Designing a minibinder against a cyanobacterial DUF3368 protein

How does a small protein hold on to a surface that is part grease and part polar? That was the problem posed by this site on a DUF3368 domain-containing protein from Cyanophyceae. Its helices present leucines, an isoleucine and a tyrosine alongside serines and a glutamine, so a binder has to cover hydrocarbon while accommodating groups that would otherwise bond to water. Every structure here, and every gain, loss or tie, was a computed estimate and not a measurement.

The target sequence was: MIIVSDTSPITSLAAIGQLDLLRQLYSKILIPEAVYQELTGTATLVPGSSEVKTLEWIEVRQVTNRPLIVTLLEQQLDEGQRPNS

The starting minibinder, 94 residues long, was: SSYKVEKIPVSDNRYVIILRNSDGNPVLTGVATKDKDGKYHFEPIDASSDDDDDDIEALIRFAADLLSKAKDEKTFDKVIEAVEAMFNFAFGRR

Backbone model:
Amino acid sequence: MIIVSDTSPITSLAAIGQLDLLRQLYSKILIPEAVYQELTGTATLVPGSSEVKTLEWIEVRQVTNRPLIVTLLEQQLDEGQRPNS
Amino acid sequence: SSYKVEKIPVSDNRYVIILRNSDGNPVLTGVATKDKDGKYHFEPIDASSDDDDDDIEALIRFAADLLSKAKDEKTFDKVIEAVEAMFNFAFGRR
Repeated sequence: MIIVSDTSPITSLAAIGQLDLLRQLYSKILIPEAVYQELTGTATLVPGSSEVKTLEWIEVRQVTNRPLIVTLLEQQLDEGQRPNS
Repeated sequence: SSYKVEKIPVSDNRYVIILRNSDGNPVLTGVATKDKDGKYHFEPIDASSDDDDDDIEALIRFAADLLSKAKDEKTFDKVIEAVEAMFNFAFGRR
């Protein structure tokens, strides 16, 4: 399971018809409320907007305790786990 | 539409993977090794230095994670194709 904290992986994979790859690799993805709003909150339909509304393996997390949620996202994105330093 | 991923065989079970931008500069480099069970293992090599373009850096990091998750040859090749297309959709003029 992975938190996808940017719209680009979703919009780009959806546009090329490969969004299901995220399900195959991660089983389930979490997107923050802010990412969901960015994908779905425009008058212009963007790739991935329908999918994040309907696919059960894409979970939206609303923030009710912002400091905790920010800490969790930063922990997932911790660059100290990259091998290329 | 200028990002390209190269899969360069360097031995029977080892490949150098290079994602190049439209100027031909590598933005992600790593080594993929196929183990005895046919499973791929990807290790990024590039020195991700201090680039302040957050959107490109985030997608590079996501692409490295995608490549690391591919378990068999078909999935790895599919991820390579998806990474190239993903970058061209998102940043094809950069």

The binder met the site with two helices. On the first, L59 lay against target S8 and P9, F62 against target I2, P9 and L22, and D65, L66 and K69 around target Y26. On the second, V79, A85, M86 and F89 covered target residues between T11 and L21. Each candidate made replacements in the binder and was compared with the working design, the best one up to that point.

K78P/M86Q, compared with the starting design, was predicted to reduce affinity. Binder M86 had rested on target S12 and L13, while K78 had no steady partner. The candidate could not be placed on the target with confidence, so its contacts could not be read. Proline can disrupt a helix, and glutamine is a polar substitute for methionine, so either could have been responsible. Both were discarded.

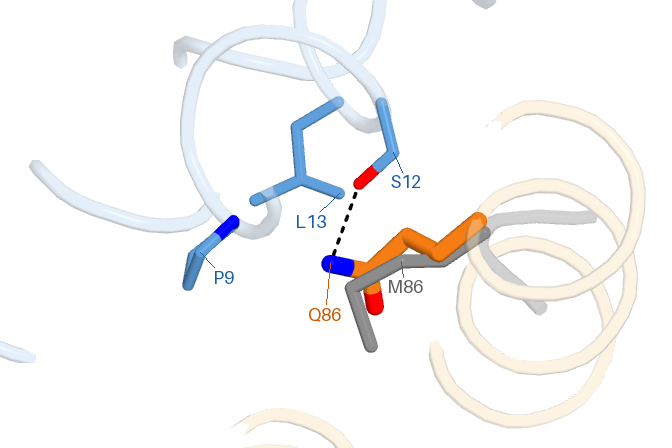
M86Q is shown near target P9, S12 and L13, with the old side chain in gray, the new one in orange and target residues in blue. Only one of the repeated predictions is pictured each time, with dashes for its possible hydrogen bonds; the discussion ignores those that don't recur across predictions.

With R61A, the computed outcome for binding was no change. Neither the long, charged arginine nor the small alanine made steady contact with the target from this spot on the first helix, which probably explains the indifference. The starting design stayed in place.

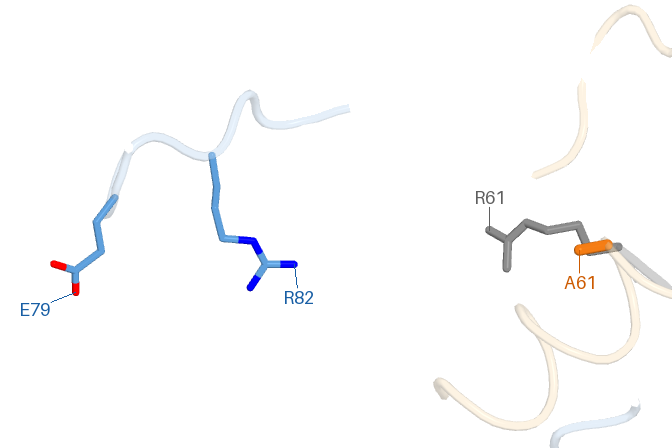
R61A is shown with target E79 and R82.

In silico, the A82V variant's affinity improved greatly. On the binder's second helix, alanine had only grazed target L13, I16 and L21, whereas valine settled against target Q18 and L21. Valine adds two methyl groups close to the backbone, and the likely reading is that they filled a space that alanine had left open. This became the working design.

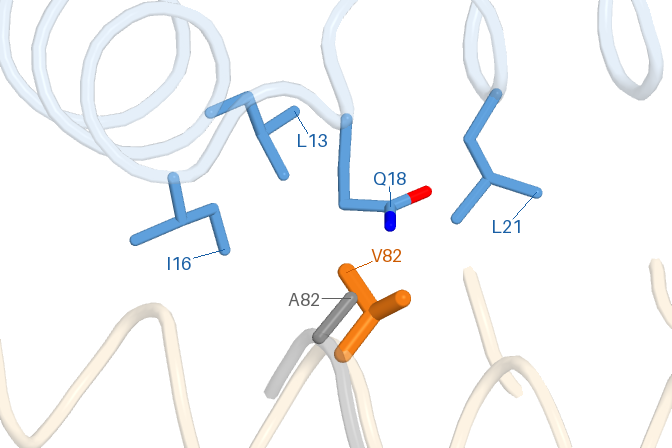
A82V is shown among target L13, I16, Q18 and L21.

K69E/F89V was neutral for predicted binding. Glutamate at 69 lay on target L25 and Y26 as lysine had, which suggests that the contact relied on the side chain's carbon stem more than on its charge. Valine at 89 kept phenylalanine's contacts with target S12 and A15 and added I16. Meanwhile, binder F62 lost target I2, and binder D65 lost its hydrogen bond and packing with target Y26. Gains and losses may have cancelled, and the pair was not kept.

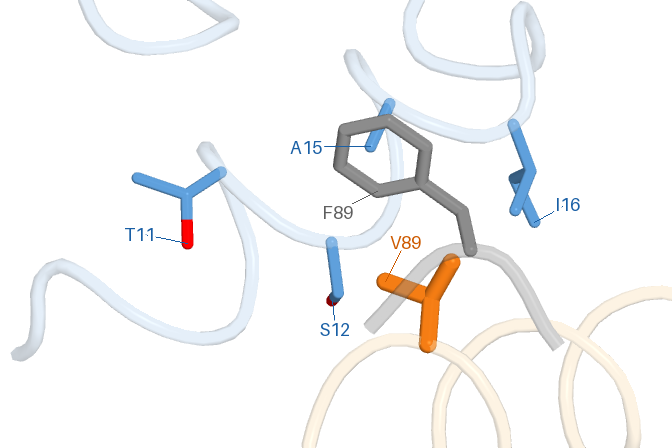
F89V is shown with target T11, S12, A15 and I16.

Modelled binding after L59F/L66M was about the same. Phenylalanine at 59 added target S12 to leucine's contacts with S8 and P9. Methionine at 66 retained the packing and backbone hydrogen bond with target Y26 and also reached L25. Binder V79 picked up target L21 and L25, while binder M86 traded target S12 for P9. The wider contact brought no clear benefit, and the working design stood.

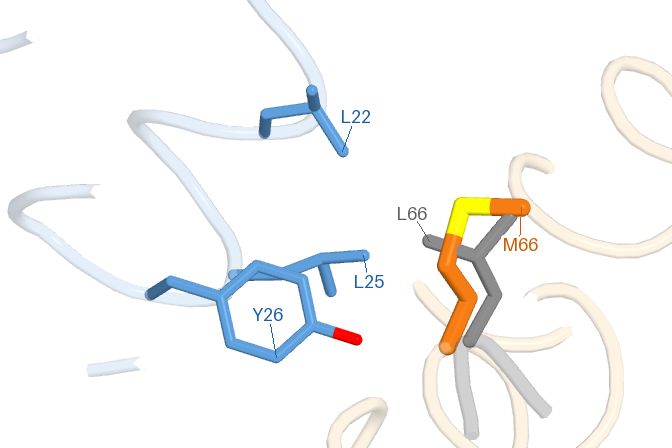
L66M is shown beside target L22, L25 and Y26.

D77N was predicted to preserve affinity. It removed a negative charge from the second helix, at a position where neither residue steadily touched the target. The backbone hydrogen bond between binder L66 and target Y26 disappeared in this model, without an evident cost. The replacement was left behind.

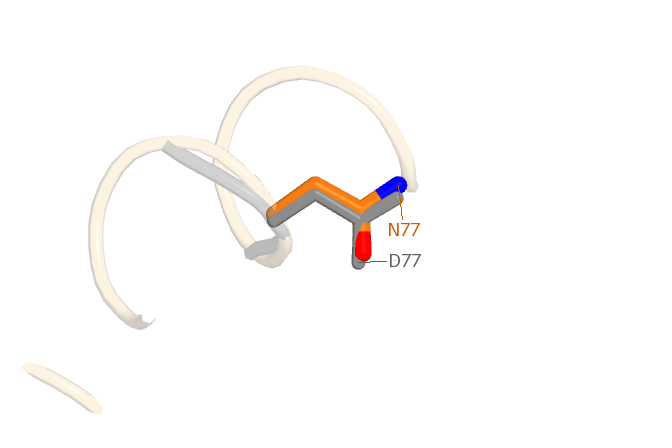
D77N is shown with the old binder laid onto the new pose and no target residue close enough to draw.

For L66M/F89Y, the computed outcome was an improvement. Where leucine at 66 had touched only target Y26, the longer, more flexible methionine spanned L21, L25 and Y26 and kept the backbone hydrogen bond. Tyrosine at 89 extended the ring's contacts from target S12 and A15 to I16. Binder V79 gained target L21 and L25, and binder F62 exchanged target L13 for V4. Better coverage of nonpolar surface was a plausible cause, though this candidate could not divide the credit. Both replacements joined V82 in the working design.

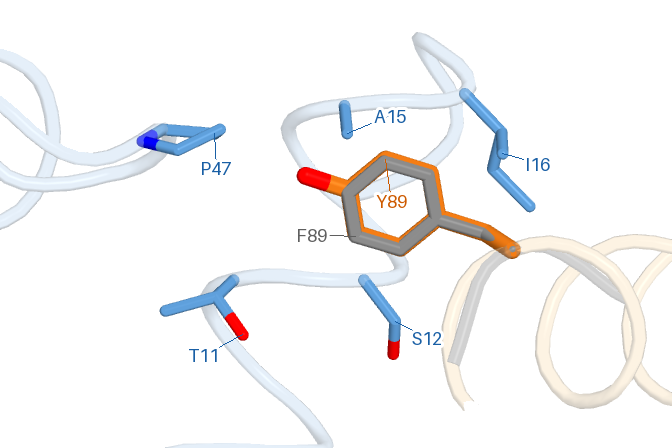
F89Y is shown near target S12, A15, I16 and P47, with the old binder laid onto the new pose.

The A58M variant's calculated affinity was on par with the working design. Alanine on the first helix had scarcely reached target D6, and methionine lay against both D6 and P9. Laying a greasy side chain against a charged aspartate may have offered little in return for the added bulk. Alanine was retained.

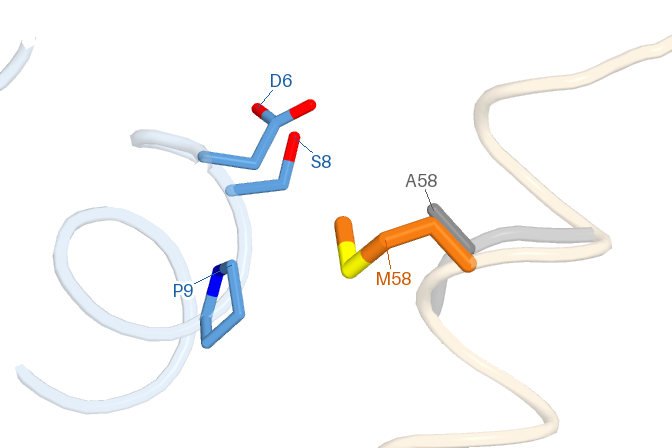
A58M is shown with target D6, S8 and P9.

The A90H replacement hurt predicted binding. Neither residue at this second-helix position had a steady target partner, so the contacts did not explain the loss. Histidine is bulkier and less favorable to helices than alanine, and it might have unsettled the binder itself. It was not adopted.

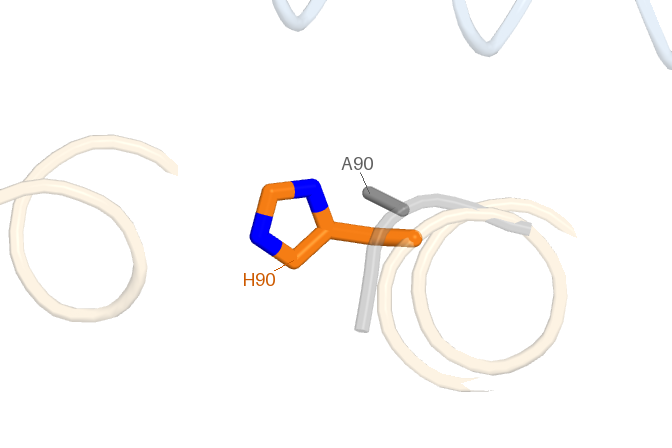
A90H is shown with no target residue near enough to draw.

After M86R, binding was expected to be weaker. Methionine had rested on target L13. Arginine touched target P9, S12 and L13 and hydrogen-bonded to S8 and S12, while binder L59 lost target S8 and P9 and binder D65 gained target G80. The new bonds looked attractive, but bringing a charged group beside the target's leucine probably cost more in lost hydration than they repaid. Methionine stayed.

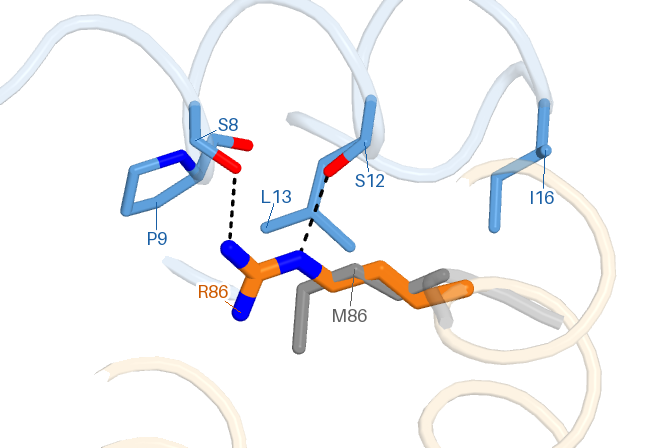
M86R is shown among target S8, P9, S12, L13 and I16.

T75L/G92A was predicted to leave affinity essentially where it was. On the second helix, leucine at 75 made real contact with target L25, which threonine had merely brushed. Position 92, in a loop, stayed clear of the target with either residue. Binder M66, K69 and V79 already touched that target leucine, so perhaps little was left to gain. Neither replacement went forward.

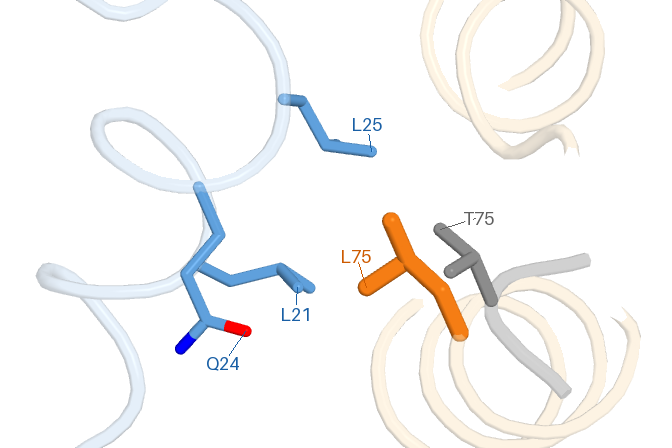
T75L is shown near target L21, Q24 and L25.

With D65F/A70D, the modelled outcome was a decline. Aspartate at 65 had packed against target Y26 and hydrogen-bonded to it. Phenylalanine turned to target I2, with only a backbone hydrogen bond to Y26. In the following loop, aspartate at 70 gave up alanine's faint contact with target L25, and binder M66 also lost target L21. Either the altered hold on the tyrosine or a new charge near the leucines could have been at fault. The pair was dropped.

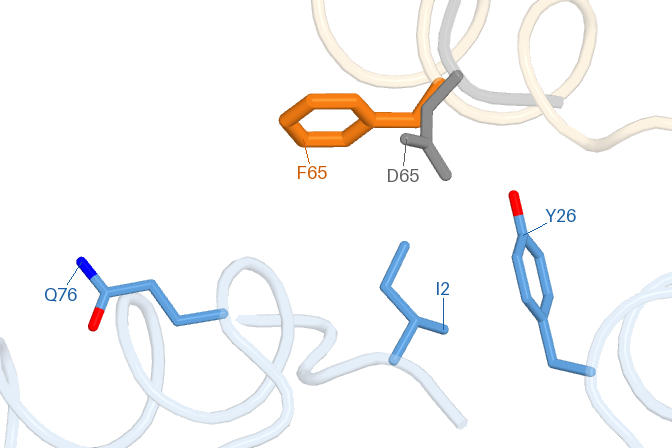
D65F is shown with target I2, Y26 and Q76.

In silico, the affinity of M66L/Y89K declined. Back to leucine, position 66 touched only target Y26, losing L21, L25 and the backbone hydrogen bond. Binder V79 also lost target L25, and binder F62 swapped target V4 for L13. Lysine at 89 met target S12, A15 and I16 just as tyrosine had. The contacts cast suspicion on position 66, although two residues had changed together. The working design was unaltered.

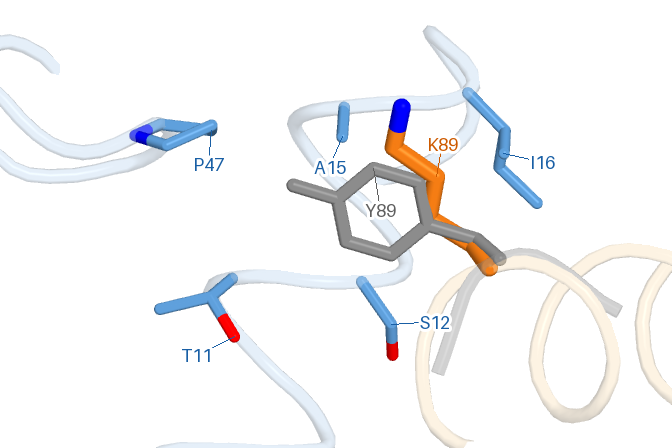
Y89K in the double replacement is shown with target S12, A15, I16 and P47.

Y89R was computed to be neutral for binding. Arginine covered the same target S12, A15 and I16 as tyrosine. Its carbon stem could presumably stand in for the ring while its charged tip stayed in water. With no clear gain, tyrosine remained.

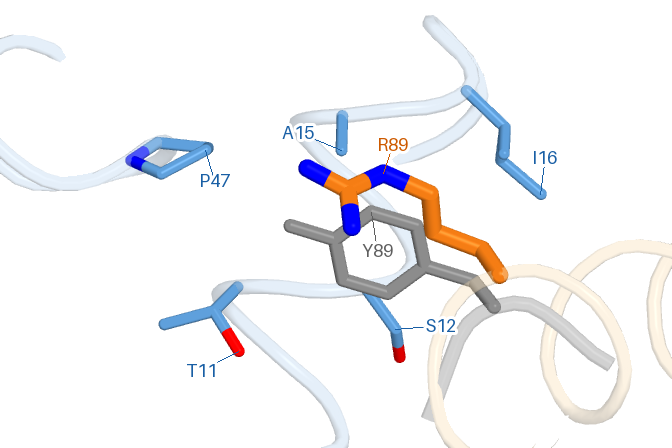
Y89R is shown with target S12, A15, I16 and P47.

Predicted binding after L59E was much the same. Leucine had lain against target S8 and P9. Glutamate kept S8 and hydrogen-bonded to target S8 and S12, while binder M86 took up the contact with target P9. Serine hydroxyls suit a carboxylate, so this looked like an even trade of packing for polar bonds. It was not carried forward.

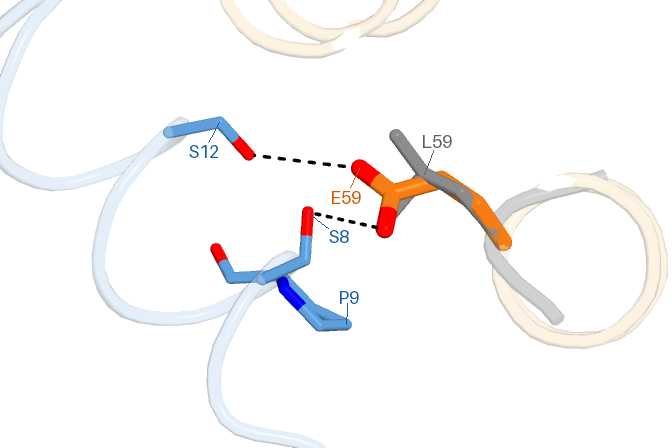
L59E is shown beside target S8, P9 and S12.

A58M/V79I was expected to preserve affinity. Methionine at 58 again reached target D6 and P9, beyond alanine's light touch on D6. Isoleucine at 79 met the same target L21 and L25 as valine, while binder M66 lost target L21. The extra carbon may simply have redistributed the packing around that leucine. The working design held.

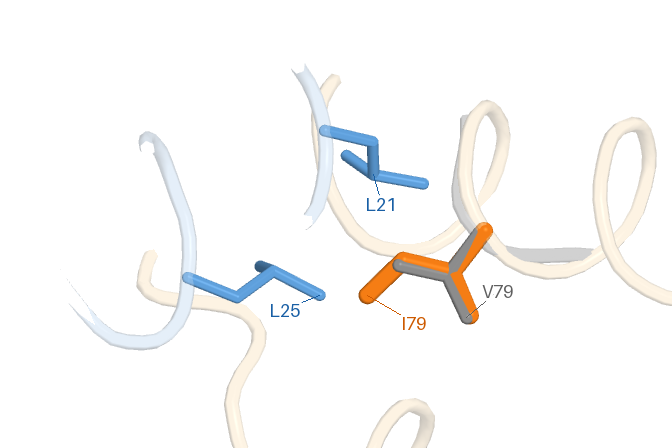
V79I is shown against target L21 and L25.

For V82L, the computed outcome was a steep decline. Leucine touched target Q18 and L21, as valine had, and binder A85 even gained target I16, so the contacts alone did not account for it. Leucine is longer and branches farther from the backbone. Taken with the alanine result, this suggested a tight space that alanine underfilled and leucine crowded. Valine was kept.

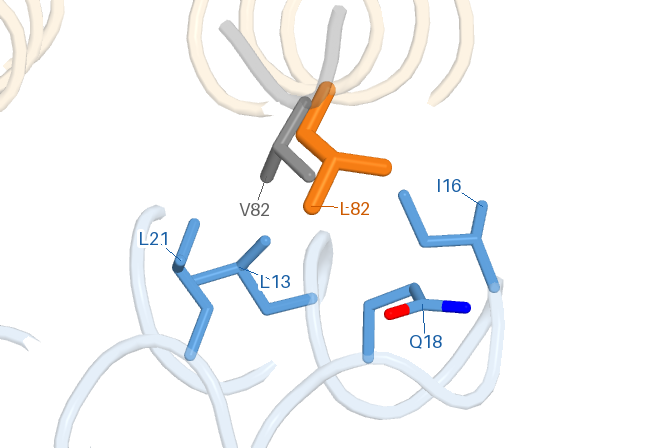
V82L is shown among target L13, I16, Q18 and L21.

Y89K on its own had a modelled affinity on par with the working design. Lysine preserved tyrosine's contacts with target S12, A15 and I16, and was not adopted. Since this replacement alone was tolerated, the earlier decline with M66L/Y89K most likely came from losing the methionine.

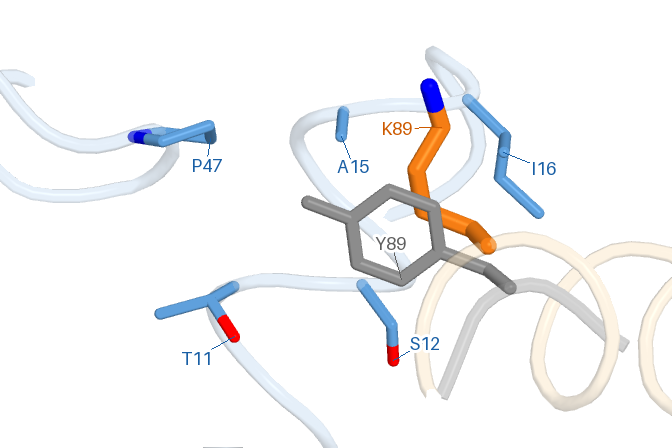
The single replacement Y89K is shown with target S12, A15, I16 and P47.

The best design overall carried L66M/A82V/F89Y. It was predicted to bind far better than the start, with a confidently modelled interface that also included a hydrogen bond from binder K78 to target Q18.

Its sequence was: SSYKVEKIPVSDNRYVIILRNSDGNPVLTGVATKDKDGKYHFEPIDASSDDDDDDIEALIRFAADMLSKAKDEKTFDKVIEVVEAMFNYAFGRR

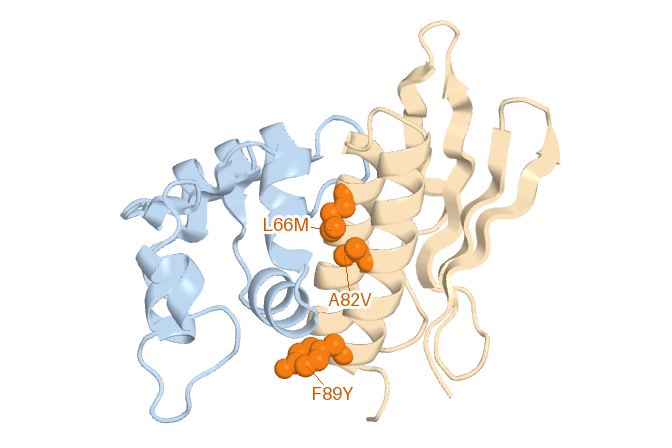
The final complex is shown with the target in pale blue, the binder in pale orange and the side chains that differ from the start as orange spheres.

So what did this target want? The predictions favored closely fitted nonpolar side chains around target L21, L25 and Y26. Binder position 82 mattered most, with valine well ahead of both alanine and leucine. Methionine appeared to suit 66 because it could span all three target residues, though it brought no gain when paired with L59F. Beside it, valine sufficed at 79. Methionine was also favored at 86, against target L13. F62, which was never varied, covered target I2, V4, P9 and L22, while D65 and K69 flanked target Y26.

Other positions were more forgiving. At 89, tyrosine, arginine and lysine served about equally over target S12, A15 and I16, and 59 accepted either leucine or glutamate beside the target's serines. Extra bulk at 58, 75 or 79 brought no predicted gain in the candidates that carried it. The predictions argued against leucine at 82, arginine at 86 and histidine at 90, and against K78P/M86Q and D65F/A70D as pairs. Above all, they favored a side chain of the right size and polarity over one that simply touched more of the target.